Mutating a minibinder against a nitrite reductase subunit

The target is the assimilatory nitrite reductase [NAD(P)H] small subunit from Bacillales.

Target sequence: MERTLSRVLIGNYSELPERLGKTVIIGDKEIAVFKLANGKIRAIENRCPHKGGVLAEGMVSGEHIFCPMHNWKINVNNGQAQAPDEGCVGTYQVEVKNNSVYVLV

Starting binder sequence: SRPLRALLRILARYGIPANEPVSAARQRAAVERLKRDPNVRVAVPSPDLAGFQSRDAAAQVFFVLEGDRYRAVSNEEFQEADANQ

Predicted structure:
Amino acid sequence: MERTLSRVLIGNYSELPERLGKTVIIGDKEIAVFKLANGKIRAIENRCPHKGGVLAEGMVSGEHIFCPMHNWKINVNNGQAQAPDEGCVGTYQVEVKNNSVYVLV
Amino acid sequence: SRPLRALLRILARYGIPANEPVSAARQRAAVERLKRDPNVRVAVPSPDLAGFQSRDAAAQVFFVLEGDRYRAVSNEEFQEADANQ
Repeated sequence: MERTLSRVLIGNYSELPERLGKTVIIGDKEIAVFKLANGKIRAIENRCPHKGGVLAEGMVSGEHIFCPMHNWKINVNNGQAQAPDEGCVGTYQVEVKNNSVYVLV
Repeated sequence: SRPLRALLRILARYGIPANEPVSAARQRAAVERLKRDPNVRVAVPSPDLAGFQSRDAAAQVFFVLEGDRYRAVSNEEFQEADANQ
């Protein structure tokens, strides 16, 4: 990881619906961004480690997302698939400032 | 809300009324058809659990198998049932 990250504005906090993922493309990175029911914003790699299902299209429940292809349960805080499924996706830091949402890449 | 009513109408059209239990066989058959509906997101983390969400909105409905019938439950109840799997 580089010592400095770029802050990329992806939208307004108040305009993000709860539990509805959003696909964001930043350079060569495809990122799934979620606003959880508790108001926290999470960002993870958008492609399920199993067969590349689009995680932003998955159903959010609590702090997990269910991949739409095969229902792999991914923890959005750490990117880990829940057993018995094995694998993970990367996570990205998110900053919310003055109704703006930034992803650090 | 409008998105919740629309979601419930879709589910009812596939044979899943939210206000009464549905046999496991009927719901599982409906789920397979609902997975192909572009207006609904579906999660089936286990045979005992089903969740549905509007394609473009936050509206969600959750079900847990109790005995031989699925019952509509809150998001909190669904999360608890899923965690106990």

All structures and binding effects described here are computed predictions, not measurements.

With A58G in place, the binder appears to outbind the starting design. The loop alanine only grazes target E18 and R19, whereas the glycine makes a backbone hydrogen bond to R19. Glycine can adopt backbone angles that other residues find costly, which may let the loop turn toward this partner. The mutation is carried forward.

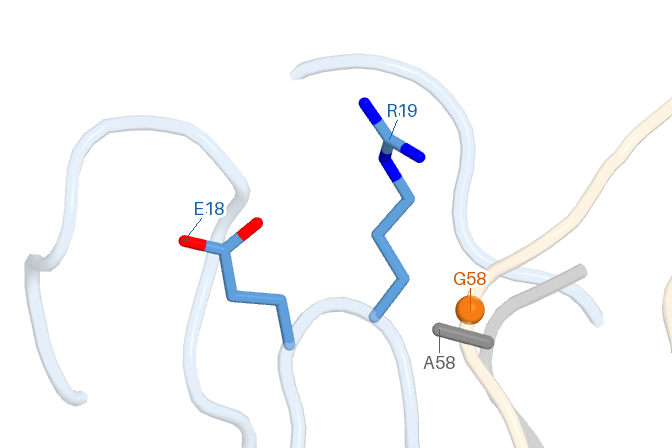
A58G beside target E18 and R19, with the old side chain in gray, the new one in orange and target residues in blue. These views use one predicted model apiece and draw its polar contacts as dashes; some don't hold up in repeat predictions, and the text doesn't count them.

Adding Q79E probably makes a better binder. The glutamine, on the binder's third helix, sits loosely by target S61 and G62. Glutamate packs and hydrogen bonds against S61 and forms a salt bridge with target K73, while binder N75 gains a hydrogen bond to the G62 backbone. A negative charge on a side chain of the same size seems to suit the nearby lysine. The best design so far now carries A58G+Q79E.

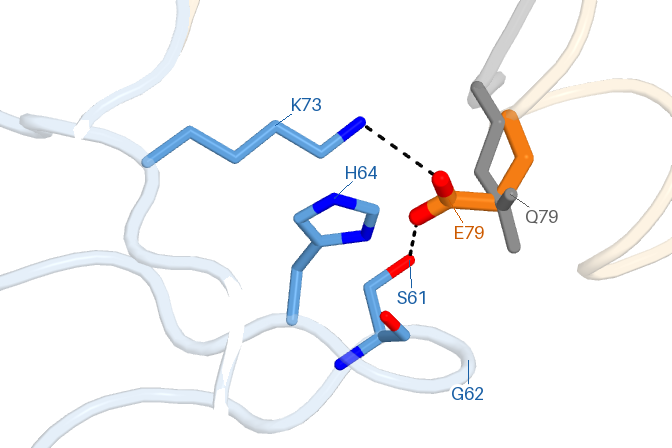
Q79E with target S61, G62, H64 and K73.

Our model suggests that D37H+Q53M severely hinders recognition of the target. No reliable bound arrangement emerges. Binder D37, in a loop, has no lasting contact, but Q53, on the second strand, hydrogen bonds to the backbone of target R19 and packs against M59. Methionine cannot make an equivalent bond, which makes it the likelier culprit, although the pair cannot be separated here. Both are dropped.

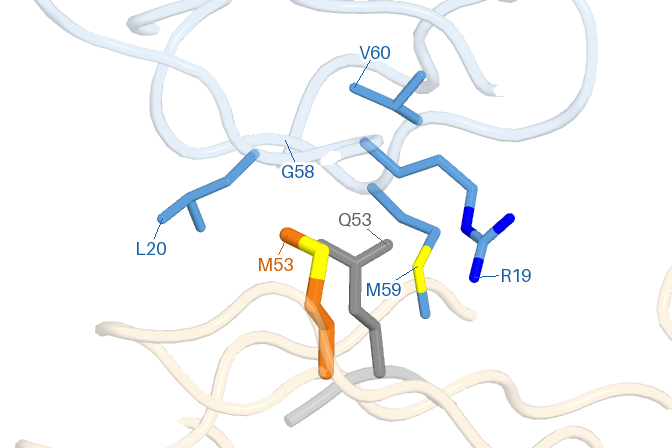
Q53M with target R19, L20, G58, M59 and V60.

Predicted affinity following P45K+R55Q falls far below that of the best design so far. Both are loop positions: binder P45 rests on target F66, and binder R55 forms a salt bridge with target E57. The new complex is too uncertain to read. Lysine would put a flexible, charged chain in place of a rigid ring, and glutamine would remove the charge facing E57, so either could contribute.

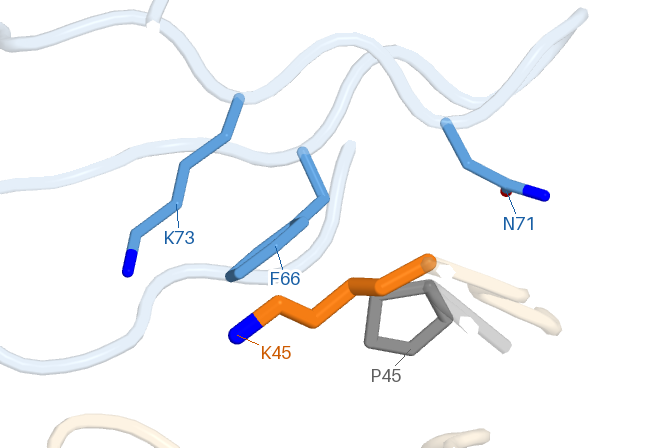
P45K with target F66, N71 and K73.

With F52W+D56F introduced, computed affinity drops sharply. Binder F52, on the second strand, only brushes target M59, and D56, in the following loop, lies just within reach of target L20. Larger aromatic rings could in principle add contact with these hydrophobic residues, yet the binder no longer docks convincingly. The slight original contacts do not explain so large a loss.

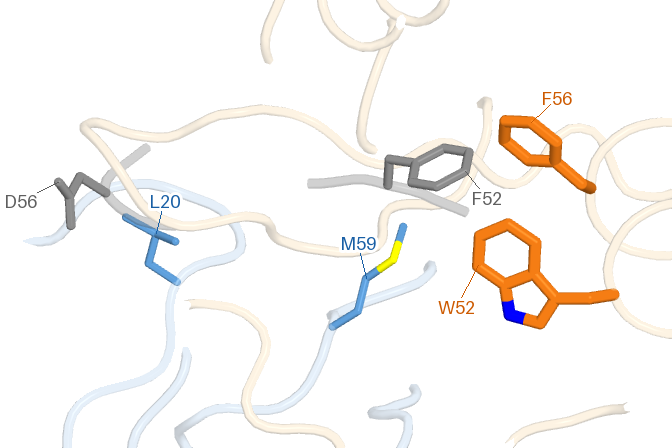
F52W+D56F laid onto the earlier design's pose, with target L20 and M59.

With Q60E in place, the binder appears to fall well short of the best design so far. The glutamine, on the third strand, hydrogen bonds to target R19 and the V60 backbone, and packs against R19 and M59. Glutamate retains only a salt bridge to R19. Binder N75 also loses its bonds to target S61 and G62, and binder F78 leaves target F66. New contacts from binder R41 to target L20 and binder E79 to the target G62 backbone evidently do not compensate. An amide can both donate and accept hydrogen bonds while a carboxylate only accepts, which may matter more here than a matching charge.

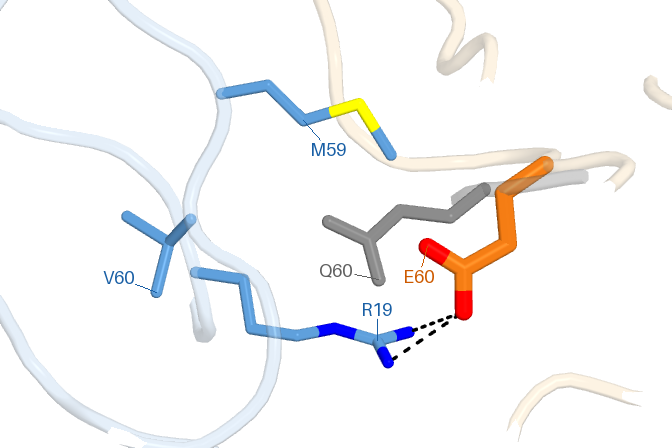
Q60E with target R19, M59 and V60.

R55L probably makes a worse binder, though by a smaller margin. The loop arginine's salt bridge with target E57 disappears, and leucine offers only a glancing touch on target L20. So little hydrophobic contact seems a poor exchange for a charge pair, and R55 stays.

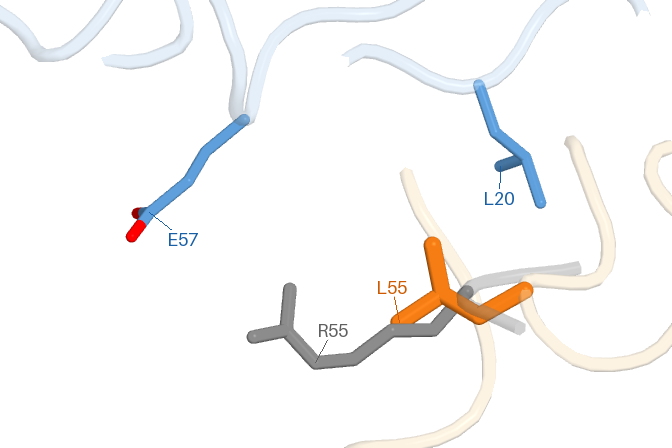
R55L with target L20 and E57.

The model suggests that Q60M greatly impairs recognition. It cannot place this binder with any confidence. Methionine has roughly glutamine's reach and could pack against target M59, but it cannot reproduce the hydrogen bonds to target R19 and V60. Taken with Q60E, this suggests that the position depends on the neutral amide, and that neither charge nor hydrophobic bulk substitutes for it.

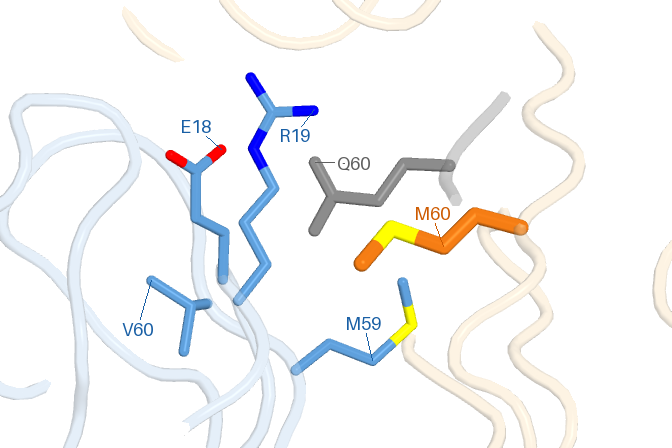
Q60M with target E18, R19, M59 and V60.

Relative to the best design so far, expected affinity decreases steeply after Q53N. The bound position becomes uncertain even though asparagine keeps the amide. Being one methylene shorter, it may be unable to reach the backbone of target R19 while lying against target M59, as the glutamine does.

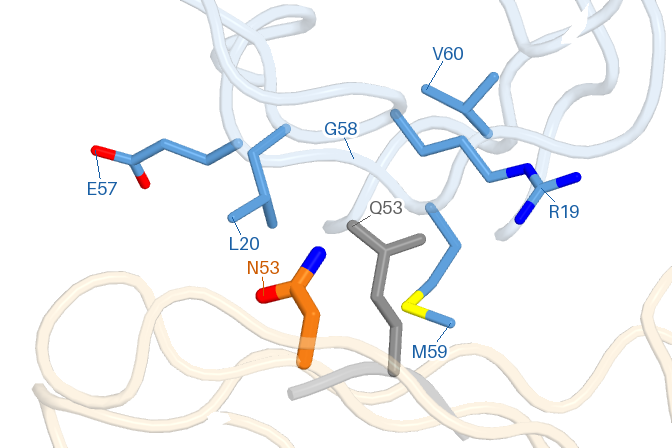
Q53N with target R19, L20, E57, G58, M59 and V60.

With A43I+N75Y introduced, predicted affinity falls a long way. Binder A43, on the first strand, packs against target M59 and F66, and N75, on the third helix, hydrogen bonds to target S61 and the G62 backbone. There is no trustworthy complex to compare. A branched isoleucine might crowd the first site, and a tyrosine ring might disrupt the close polar contacts at the second, but neither is tested alone.

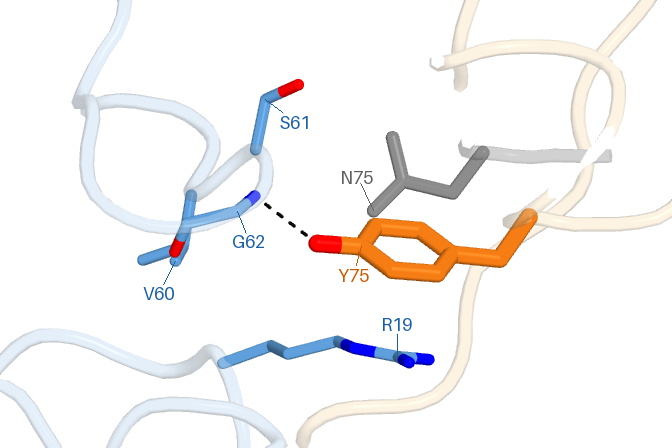
N75Y with target R19, V60, S61 and G62.

Carrying S54W, the binder appears to do much worse than the best design so far. The serine, on the second strand, has only marginal contact with target L20, and with tryptophan the model settles on no clear binding mode. Lost contacts do not account for this. The large indole may instead disturb the strand between binder Q53 and R55.

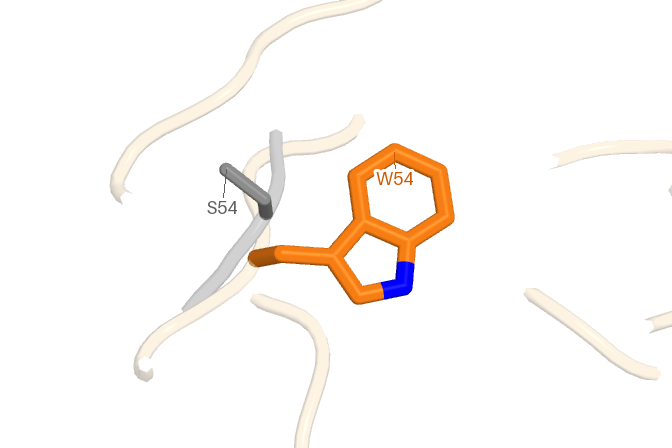
S54W, with no target residue close enough to be drawn.

Q53V is probably a much weaker binder. Again the docking is unresolved. Valine generally suits a strand, but it is short and has no polar group for the backbone of target R19. Methionine (in a pair), asparagine and valine have now all fared badly here, consistent with a need for both glutamine's length and its amide in this arrangement.

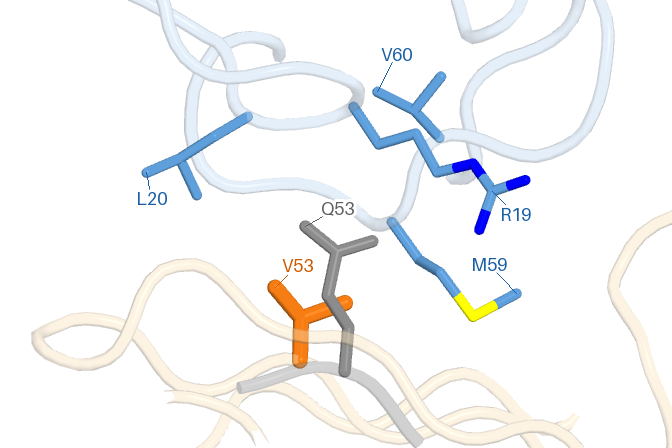
Q53V with target R19, L20, M59 and V60.

Our model suggests that E79P strongly hinders recognition. It yields no dependable complex. Proline removes the carboxylate that engages target S61 and K73, and it lacks the backbone NH that a helix normally uses. The damage could therefore extend to the whole of the binder's third helix, so the glutamate is retained.

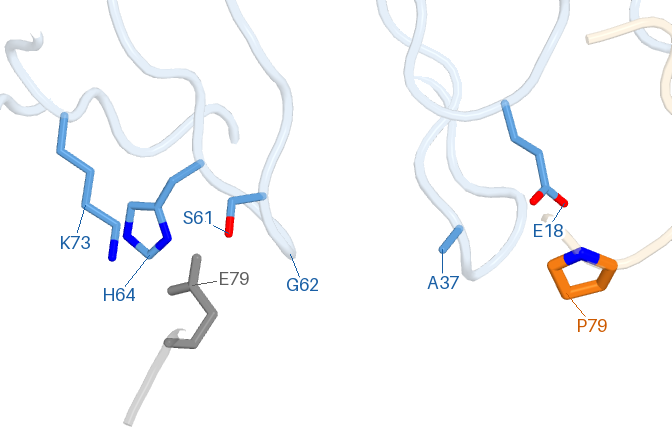
E79P laid onto the earlier design's pose, with target E18, A37, S61, G62, H64 and K73.

Modelled affinity following R41F+F62M decreases greatly against the best design so far. Binder R41, on the first strand, packs and forms a salt bridge with target E57 and hydrogen bonds to the backbone of A56 and E57. Phenylalanine does none of this and merely skims target G58. On the binder's third strand, M62 packs against target M59 just as F62 does. Binder Q53 loses its bond to target R19, and binder N75 gives up target S61 and G62 to rest on R19. The lost arginine looks like the main cause, though this design does not isolate it.

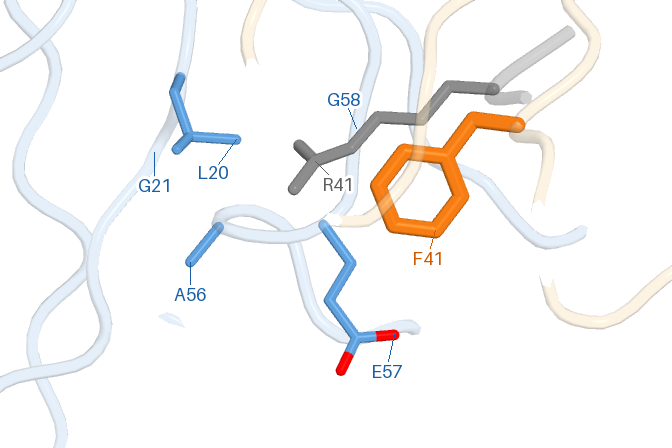
R41F with target L20, G21, A56, E57 and G58.

With G51V+R55H introduced, computed affinity drops heavily. The binder finds no well-defined place on the target. Its G51, on the second strand, is barely in contact with target M59, and valine adds bulk where there may be little room. Histidine is shorter than arginine and mostly neutral, so it is unlikely to preserve the salt bridge to target E57. That fits the other replacements of R55, but the valine may share the blame.

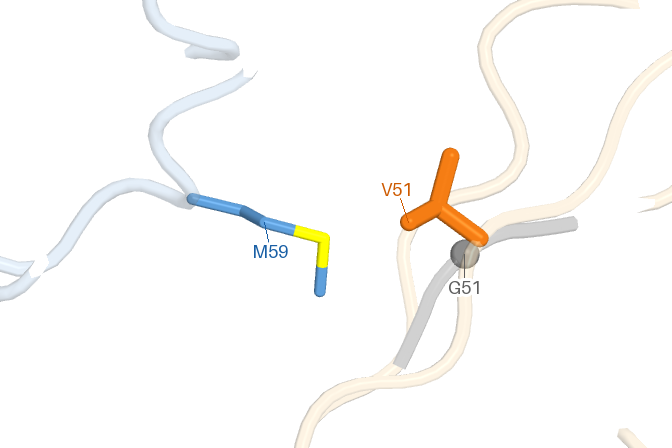
G51V with target M59.

With A43Q+A57R in place, the binder appears to outbind the best design so far. Where A43 simply packs against target M59 and F66, glutamine keeps the M59 contact and hydrogen bonds to the backbone of M59, F66 and C67 and to N71. Binder A57, in a loop, hardly reaches target L20, whereas arginine lies along target L20 and E57 and bonds to the backbone of G21 and A56. Both long side chains seem to find polar groups that alanine cannot use, so neither gets sole credit.

The binder also shifts. Its P45 now packs on target N71, its N75 packs on target R19, and its E76 forms a salt bridge with R19. In exchange, binder R41 loses its bond to the target E57 backbone, and binder Q53 lets go of target R19 and M59. Both mutations join A58G+Q79E.

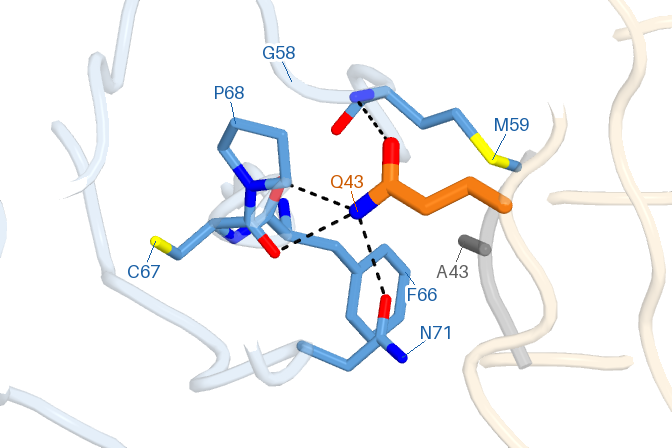
A43Q with target G58, M59, F66, C67, P68 and N71.

D82T on this background probably makes a far worse binder. The aspartate, on the third helix, hydrogen bonds to target S61, packs against F66 and forms a salt bridge with K73. Threonine keeps the packing and hydrogen bonds to target K73 and Q82, but loses the S61 bond and the charge pair. The binder moves again: its Q60 gains packing on target R19, but its R57 lifts off target L20 and E57, and its E76 loses the salt bridge to R19. The carboxylate may help hold the whole binder in register, and it is kept.

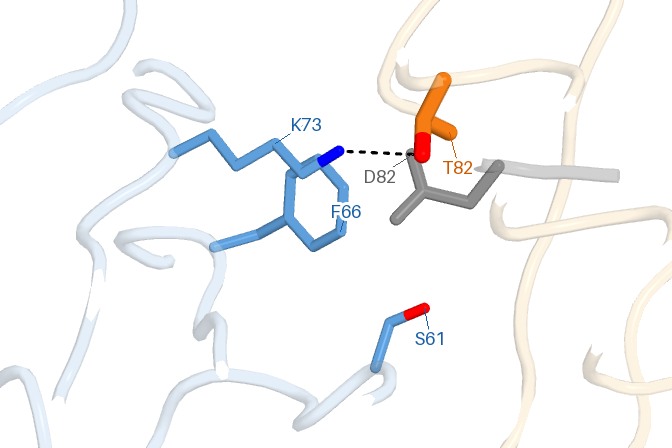
D82T with target S61, F66 and K73.

The best design overall is A43Q+A57R+A58G+Q79E. It has a confidently modelled interface and is predicted to bind far better than the starting design.

Final binder sequence: SRPLRALLRILARYGIPANEPVSAARQRAAVERLKRDPNVRVQVPSPDLAGFQSRDRGAQVFFVLEGDRYRAVSNEEFEEADANQ

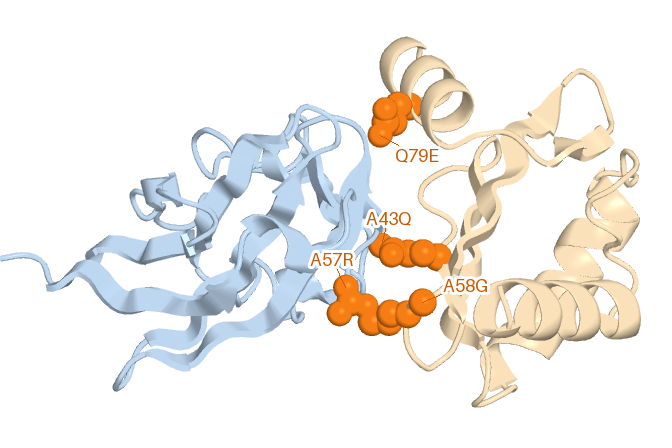
The whole final complex, with the target in pale blue, the binder in pale orange and side chains that differ from the start as orange spheres.

The predictions favor a binder that covers target M59 and F66 and surrounds that hydrophobic patch with well-matched polar contacts. Binder P45, F62 and F78 supply nonpolar packing on M59, with P45 also on F66. Glutamine at binder position 43 reaches the target backbone there, and the backbone of binder V44 bonds to target N71. Around target E57, the preference is for arginine: binder R41 makes the salt bridge, and R57 packs and bonds to nearby backbone, next to a flexible G58. The binder's third helix does best with acidic side chains, E76 and E79 facing target R19 and D82 facing target K73 and S61.

The predictions also favor keeping binder Q53, R55 and Q60, although their replacements were tested before the shift and they are not among the final design's main contacts. They argue against removing the charges at binder positions 41 and 82, putting proline in the third helix, and adding hydrophobic bulk at positions that only graze the target. A new salt bridge is not enough if it displaces good hydrogen bonds and packing.